The target is bS20, a protein of the small ribosomal subunit, here from Bacteroidota. Its site is a helical surface mixing charged, polar and hydrophobic side chains.

Target sequence: MPCCFCIISVVQERLHNRYYAKTTRNAIKKLRETTEKEAAAEQYPVVAAMLDKLAKNNVIHKNKANNLKSQLAQHVNNL

The starting binder, an antibody Fv: VH: QVQLQQPGAELVKPGASVKLSCKASGYTFTDYNMHWVKQRPGHGLEWIGEILPKKGNTNYNEKIQKKATLTADKSSSTAFMQLSSLTSEDSAVYYCARGENPNYMDVWGAGTTVTVSS VL: DILLTQSPAILSVSPGERVSFSCRASQSVSALLHWYQQRTNGSPRLLIKYGTILASGIPSRFSGSGSGTDFTLSINSVESEDIANYYCQQNFSRRPTFGSGTKLEIK

Modelled complex:
């Protein structure tokens, strides 16, 4: 395969990963800023699933995803 | 009101190309993915690909023969899908759909019926 | 590639009955599974996002449950306007896929 073709495929993958990671960080920020327990509890499974997808795609390490999910679950539980 | 406007029908000859439009209104066009979905008569839904209009990067369905090229015009808030080398197997309804990350499709166009006549 | 298996292909029920639609994924999709309704001659309409969350403007008779591989869409009291095809869709992988659909009929 030509080197130019490989470079194009990697660039497209990185752009998609950056987009998904940014959207996930925004969702994390929104959840951390949510102070009503019922609203936060609704957001948590969405944010957890977004983190699972980032780990699936190797954008973040599985351990980081699990740590963030634990931290966010504690946030929701302490409201 | 969020809307995606698609032309209703396109009649094309085998071997030709067609460029389908999807005009977005009621939201910030560059903030959301645009997906394209094919539905043949009597069949389910088949994802073709998506485009991120802000930078124009695309993600195509690698399990089907590539016939589509996705583009977006930010100034007109319009997404385009060009289908090339058309055959009867390409006769279908083609939907555009707005996607939030992660990629559920919350607003759909009414679809464009493409008929490839022999 | 993640396969979504919907069963049965056709559900036939009487008005007012509870109905449940099944979607089974070939591998875990976490909560990244969504449900759509498509009426005859209509475009798909988002019903449930993330397995359980009712989309904006969707009647409360619709509900969703499940995570991972087994997902259920339910209508607690079927109305004639609910005659449609119902599709599940995952986006856990880079390539979103749809189930083959379940047609709801009213007898």
């Amino acid at each position: 395969m030509p080197c130019c073709f490989c470079i194009i495929s990697v660039v497209q993958e990185r752009l998609h990963n950056r987009y998904y990671a940014k959207t996930t960080r925004n969702a994390i920020k929104k959840l951390r800023e949510t102070t009503e327990k019922e609203a936060a509890a609704e957001q948590y499974p969405v944010v957890a699933a977004m983190l699972d997808k980032l780990a699936k795609n190797n954008v973040i390490h599985k351990n980081k995803a699990n740590n963030l999910k634990s931290q966010l679950a504690q946030h929701v539980n302490n409201l | 009101q969020v809307q995606l406007q698609q032309p209703g029908a396109e009649l094309v000859k085998p071997g030709a190309s067609v460029k389908l439009s999807c005009k977005a209104s009621g939201y910030t066009f560059t903030d959301y993915n645009m997906h394209w979905v094919k539905q043949r008569p009597g069949h389910g839904l088949e994802w073709i690909g998506e485009i991120l209009p802000k930078k124009g990067n695309t993600n195509y369905n690698e399990k089907i023969q590539k016939k589509a090229t996705l583009t977006a015009d930010k100034s007109s808030s319009t997404a385009f899908m060009q289908l090339s080398s058309l055959t009867s197997e390409d006769s279908a309804v083609y939907y555009c759909a707005r996607g939030e990350n992660p990629n559920y499709m919350d607003v759909w166009g009414a679809g464009t019926t493409v008929t490839v006549s022999s | 590639d993640i396969l979504l298996t919907q069963s049965p292909a056709i559900l036939s029920v009487s008005p007012g009955e509870r109905v449940s639609f099944s979607c089974r994924a070939s591998q875990s999709v976490s909560a990244l599974l969504h449900w759509y309704q498509q009426r005859t001659n209509g475009s798909p309409r988002l019903l449930i996002k993330y397995g359980t969350i009712l989309a904006s403007g969707i009647p409360s008779r619709f509900s969703g449950s499940g995570s991972g591989t087994d997902f259920t869409l339910s209508i607690n009291s079927v109305e004639s306007e609910d005659i449609a095809n119902y599709y599940c869709q995952q986006n856990f992988s880079r390539r979103p896929t749809f189930g083959s659909g379940t047609k709801l009929e009213i007898k």

Every structure and binding outcome here is a prediction, with no experimental affinity behind it. Numbering is sequential along each chain. Binder residues are marked heavy or light, and unmarked residues are the target's. Each round mutates the working design, the best so far, and is compared with it.

Light Leu32 packs against Ala49 and Lys53, and light Tyr50 against Val46. True or false: light p.Leu32Phe with light p.Tyr50Phe costs predicted binding? True, and heavily. No reliable pose emerges, so added bulk and a missing hydroxyl are both only suspects. The starting design stays.

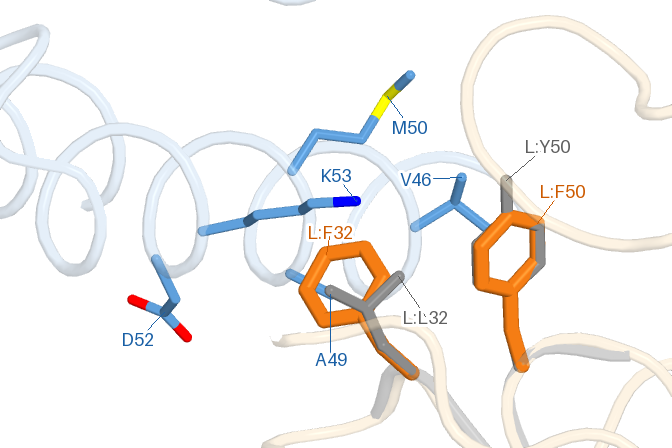
Light p.Leu32Phe and p.Tyr50Phe laid onto the earlier pose near Val46, Ala49 and Lys53, with old side chains gray, new ones orange and target residues blue. These views use one predicted model apiece and draw its polar contacts as dashes; some don't hold up in repeat predictions, and the text doesn't count them.

Heavy Asn57 rests on Leu15, and heavy Asn59 on His16. Should we worry about heavy p.Asn57Tyr with heavy p.Asn59Leu? No, predicted binding improves. The tyrosine keeps Leu15, while the leucine spans Gln12, Glu13 and His16. Broader nonpolar packing probably helps, and heavy Lys55 no longer sits near the like-charged Arg18. Both mutations enter the working design.

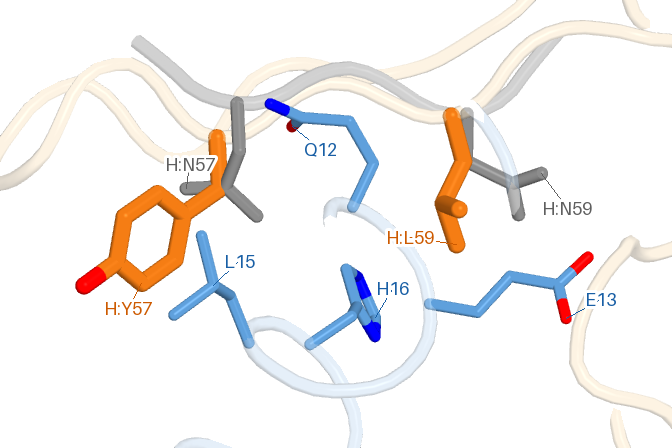
Heavy p.Asn57Tyr and p.Asn59Leu with Gln12, Glu13, Leu15 and His16.

Light Ile53 grazes Glu42 and Val46. Light Arg94 forms a salt bridge with Glu13, hydrogen-bonds to Asn17 and packs on Asn57. Does light p.Ile53Leu with light p.Arg94Asn gain or lose predicted affinity? It gains. The leucine stays peripheral, while the asparagine hydrogen-bonds to Glu13, His16 and Asn17, a compact network that may outweigh the salt bridge. Both are carried forward.

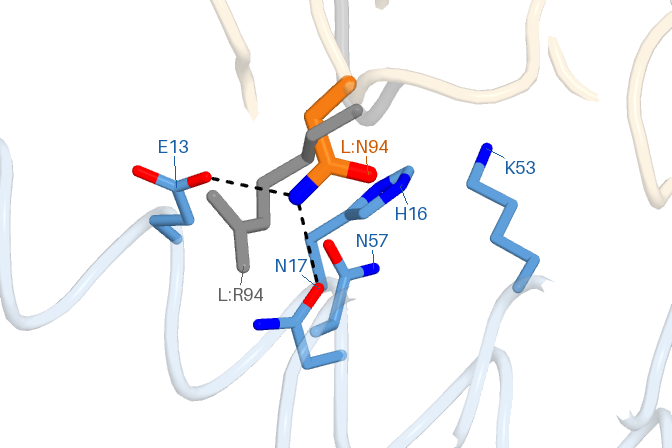
Light p.Arg94Asn with Glu13, His16 and Asn17.

Light Leu53 skims Glu42 and Val46, and light Asn91 has a backbone hydrogen bond with Lys53. What do light p.Leu53Pro and light p.Asn91Gln predict for engagement? Probably weaker engagement, so neither is kept. The bond survives and proline leaves the target. Such small contact changes explain little, though proline may strain its loop.

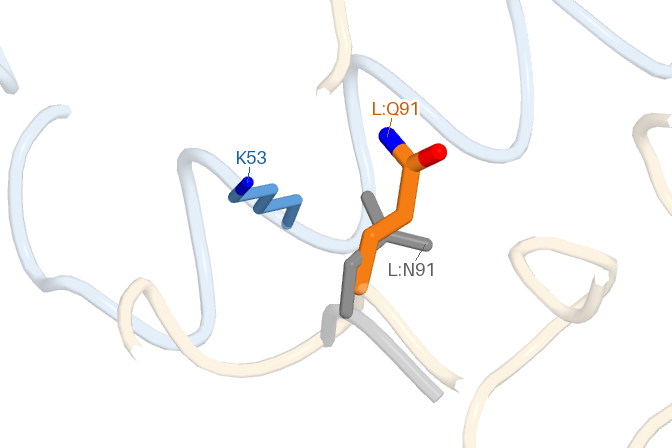
Light p.Asn91Gln with Lys53.

Heavy Asn101 packs on Thr23, and light Asn94 bonds to Glu13, His16 and Asn17. What do heavy p.Asn101Tyr and light p.Asn94Leu do to modelled affinity? They lower it and are dropped. The tyrosine adds Tyr20 and Met50, and the leucine lies against Glu13 and Tyr20. The extra contact may not repay the loss of the asparagine's hydrogen bonds.

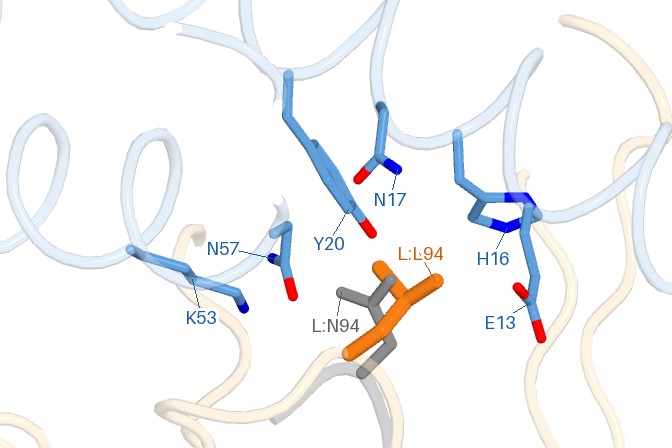
Light p.Asn94Leu with Glu13, His16, Asn17 and Tyr20.

Heavy Thr58 has a backbone hydrogen bond with Gln12, and light Ser30 hydrogen-bonds to Asp52. True or false: heavy p.Thr58Ser with light p.Ser30Gly costs predicted binding? True, and the pair is discarded. The Gln12 bond persists, but glycine has no hydroxyl to offer Asp52, the likelier cause.

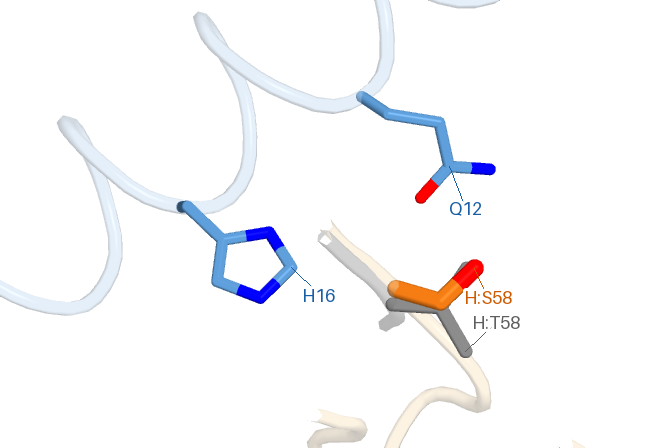
Heavy p.Thr58Ser with Gln12 and His16.

Heavy Asn101 meets Thr23, while heavy Asn103 now only brushes Tyr20 and Lys53. Might heavy p.Asn101Glu with heavy p.Asn103Ser wreck binding? No, the prediction is about level, and the working design stands. Glutamate keeps Thr23 and serine loses contacts that were already faint, suggesting some tolerance here.

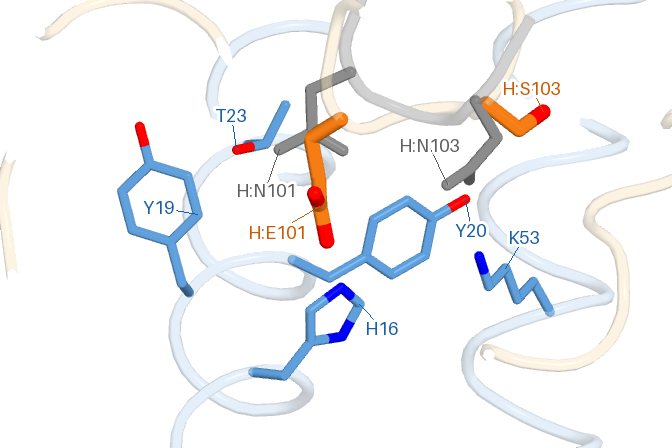
Heavy p.Asn101Glu and p.Asn103Ser with Tyr20, Thr23 and Lys53.

Heavy Glu50 now grazes His16, as light Leu53 does Glu42 and Val46. Does heavy p.Glu50Gln with light p.Leu53Thr gain or lose predicted affinity? It loses a great deal and is set aside. The model finds no dependable pose, which these faint contacts do not explain.

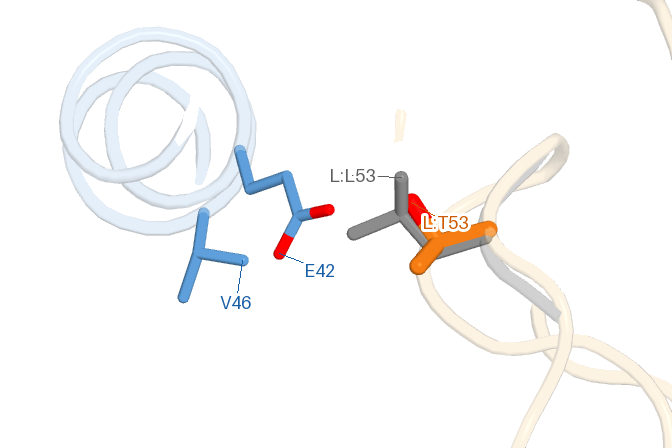
Light p.Leu53Thr laid onto the earlier pose near Glu42 and Val46.

Light Leu32 covers Ala49 and Lys53, and light Phe92 lies across Asp52, Lys53 and Lys56. What do light p.Leu32Ile and light p.Phe92Asp predict for engagement? Probably much weaker engagement, so both are dropped. Isoleucine misses Ala49, and the bond from light Ser30 to Asp52 disappears. Aspartate gains a salt bridge with Lys56, seemingly a poor substitute for the ring's packing.

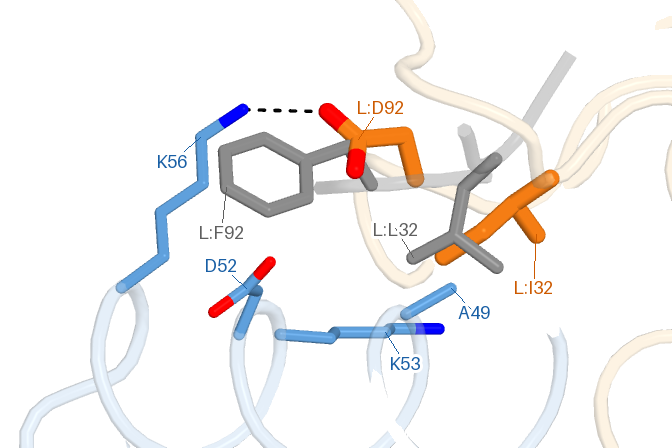
Light p.Phe92Asp and p.Leu32Ile with Ala49, Asp52, Lys53 and Lys56.

Heavy Leu52 packs on Tyr19, and light Tyr50 on Val46. What do heavy p.Leu52Phe and light p.Tyr50Arg do to modelled affinity? They lower it sharply, and neither stays. Phenylalanine still meets Tyr19, but arginine scarcely reaches Val46 and the pose shifts. Either the bulkier ring or a charge facing valine could be responsible.

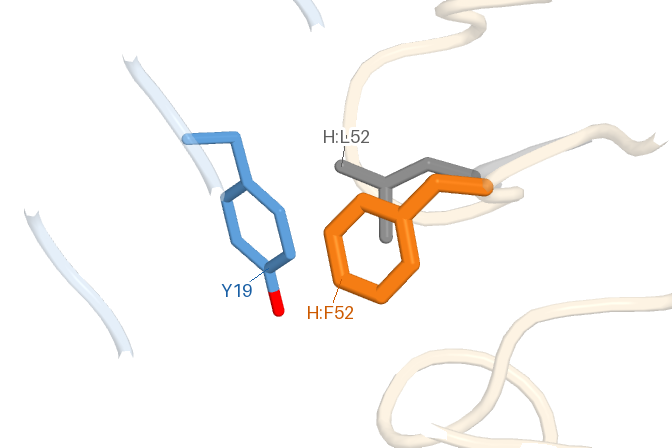
Heavy p.Leu52Phe with Tyr19.

Heavy Tyr57 rests on Leu15, and light Ser93 skims Lys53. True or false: heavy p.Tyr57Ile with light p.Ser93Asn costs predicted binding? False; it is roughly retained, and the working design is unchanged. Isoleucine packs on Leu15 and His16 while asparagine grazes Asn57, and gains and losses elsewhere may offset each other. Leu15 apparently does not require an aromatic partner.

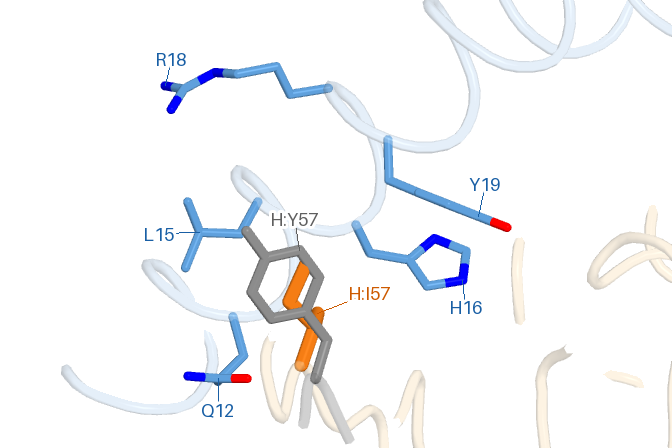
Heavy p.Tyr57Ile with Leu15 and His16.

Light Tyr50 covers Val46, and light Phe92 spans Asp52, Lys53 and Lys56. Should light p.Tyr50Asp with light p.Phe92Leu worry us? Yes, binding is predicted to worsen greatly, and both are rejected. Aspartate leaves Val46 and just brushes Ala49, while leucine misses Lys53. Losing both rings probably thins the packing along this helix.

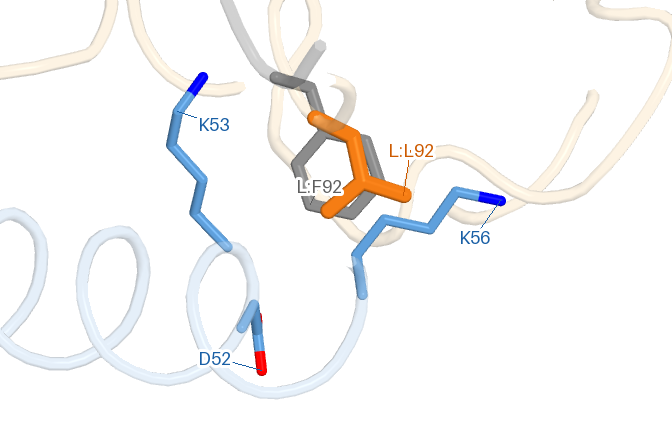
Light p.Phe92Leu with Asp52, Lys53 and Lys56.

Heavy Leu59 spans Gln12, Glu13 and His16, and light Phe92 covers Asp52, Lys53 and Lys56. Does heavy p.Leu59Val with light p.Phe92Ser gain or lose predicted affinity? It loses heavily and is discarded. Valine retains only His16 and serine only Lys56, so both look too short to cover their patches.

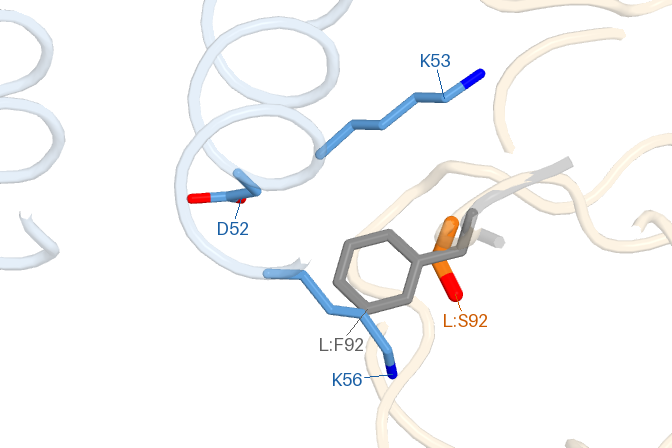
Light p.Phe92Ser with Asp52, Lys53 and Lys56.

Heavy Leu59 packs on Gln12, Glu13 and His16, while light Asn94 bonds to Glu13, His16 and Asn17. What do heavy p.Leu59Asn and light p.Asn94Leu predict for engagement? Probably far weaker engagement, and neither is kept. The restored asparagine merely grazes Gln12 and His16, and the new leucine packs on Glu13 and His16 without bonding. This shared patch seems to prefer the original arrangement of nonpolar and polar partners.

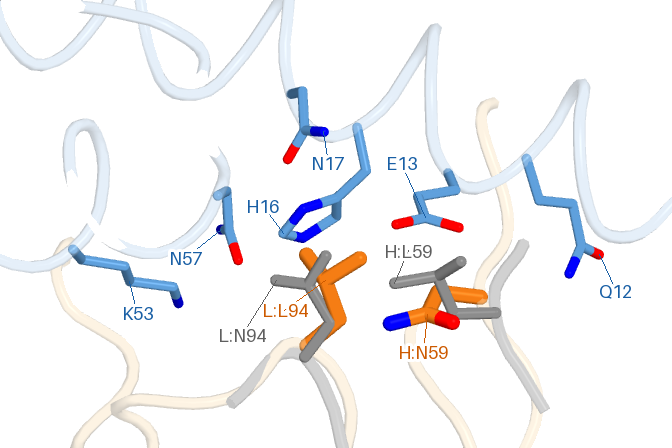
Light p.Asn94Leu and heavy p.Leu59Asn with Gln12, Glu13, His16 and Asn17.

Heavy Tyr57 meets Leu15, and light Phe92 meets Asp52, Lys53 and Lys56. What do heavy p.Tyr57Trp and light p.Phe92Gln do to modelled affinity? They lower it steeply and are dropped. Tryptophan keeps Leu15, but glutamine holds only Lys56, making the missing phenylalanine ring the stronger suspect.

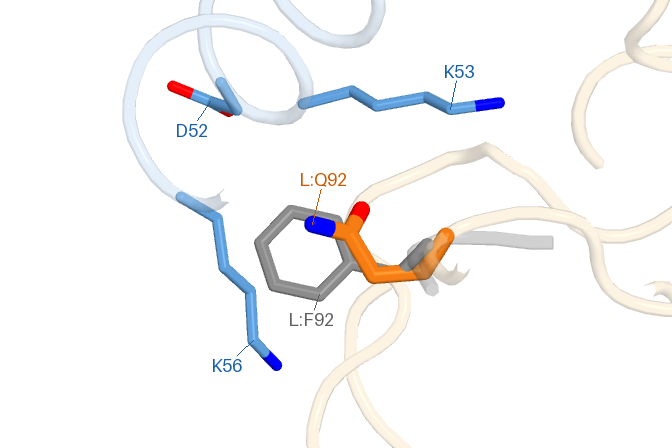
Light p.Phe92Gln with Asp52, Lys53 and Lys56.

Light Ala31 brushes Ala49, and light Ser93 brushes Lys53. True or false: light p.Ala31Ser with light p.Ser93Leu costs predicted binding? True, by a wide margin, so the working design stands. Serine grazes Pro45 and Ala49, and leucine gains packing on Lys56. These contacts do not account for the loss.

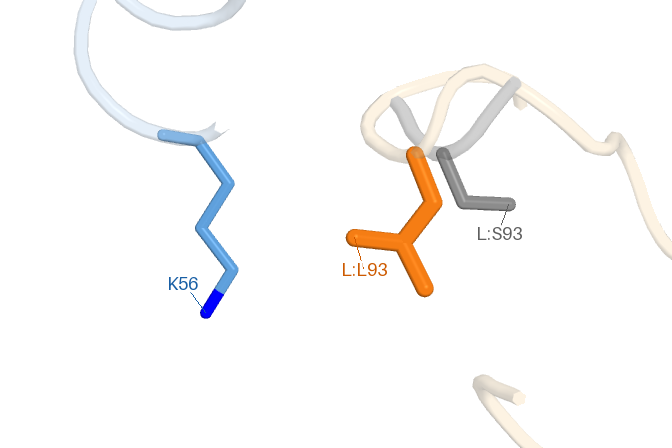
Light p.Ser93Leu with Lys56.

Heavy Asn101 packs on Thr23, and light Leu53 skims Glu42 and Val46. Is there cause to worry about heavy p.Asn101Trp with light p.Leu53Trp? Yes, predicted binding worsens, and both are left behind. The heavy tryptophan reaches Tyr20, Met50, Lys53 and Leu54, and the light one Glu42 and Pro45. Heavy Leu59 loses Gln12, so the bulk may disturb the fit elsewhere.

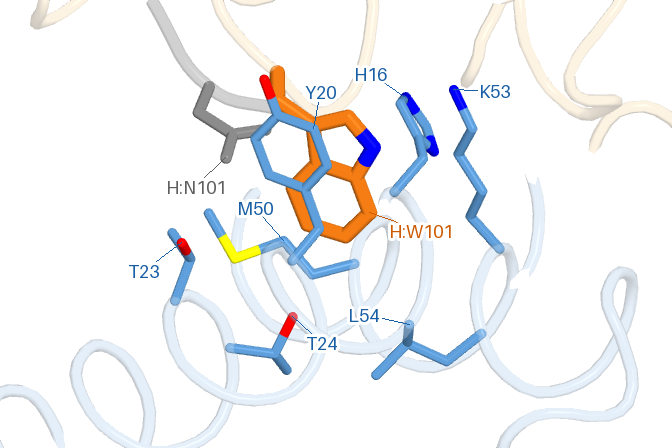
Heavy p.Asn101Trp with Tyr20, Thr23, Met50, Lys53 and Leu54.

Heavy Tyr57 lies on Leu15, and light Phe92 on Asp52, Lys53 and Lys56. Does heavy p.Tyr57Asn with light p.Phe92Leu gain or lose predicted affinity? It loses, and is not adopted. Asparagine hardly reaches Leu15, and leucine gives up Asp52, though it gains a backbone hydrogen bond with Asn57. Reduced packing at both positions is a plausible cause.

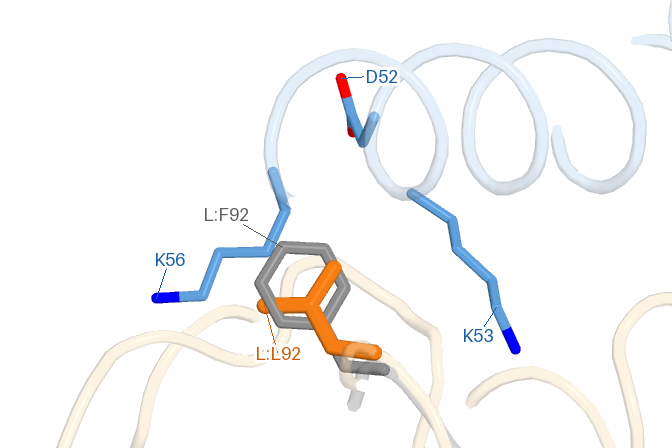
Light p.Phe92Leu with Asp52, Lys53 and Lys56.

The best design comes from the third round and carries heavy p.Asn57Tyr, heavy p.Asn59Leu, light p.Ile53Leu and light p.Arg94Asn. It is predicted to bind far better than the start, with a confidently modelled interface.

Its sequence: VH: QVQLQQPGAELVKPGASVKLSCKASGYTFTDYNMHWVKQRPGHGLEWIGEILPKKGYTLYNEKIQKKATLTADKSSSTAFMQLSSLTSEDSAVYYCARGENPNYMDVWGAGTTVTVSS VL: DILLTQSPAILSVSPGERVSFSCRASQSVSALLHWYQQRTNGSPRLLIKYGTLLASGIPSRFSGSGSGTDFTLSINSVESEDIANYYCQQNFSNRPTFGSGTKLEIK

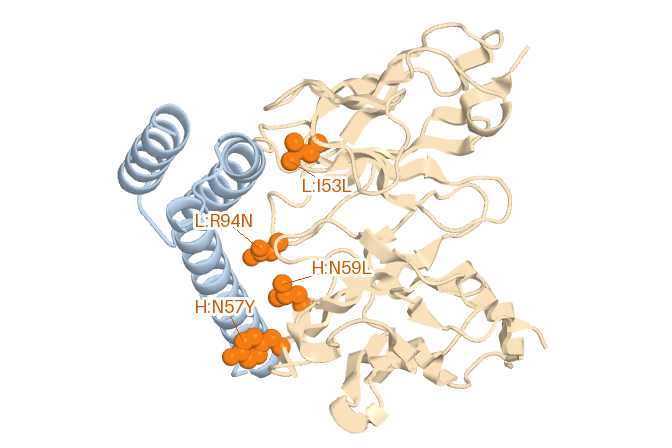
The whole final complex, with the target pale blue, the binder pale orange and side chains that differ from the start as orange spheres.

Because mutations came in pairs, each position's role is an inference. On the stretch from Gln12 to Tyr20, the predictions favor a hydrophobic side chain such as tyrosine or isoleucine at heavy 57 against Leu15, leucine at heavy 59 across Gln12, Glu13 and His16, and leucine at heavy 52 on Tyr19. Beside them, they favor asparagine at light 94, hydrogen-bonding to Glu13, His16 and Asn17.

From Val46 to Lys56, they favor phenylalanine at light 92, tyrosine at light 50, leucine at light 32 and a serine at light 30 to bond with Asp52. Every variant replacing one of these four fares worse. They disfavor shortening heavy Leu59, putting leucine at light 94, adding large rings at heavy 101, and trading the light chain's aromatic packing for charges, even when a salt bridge results.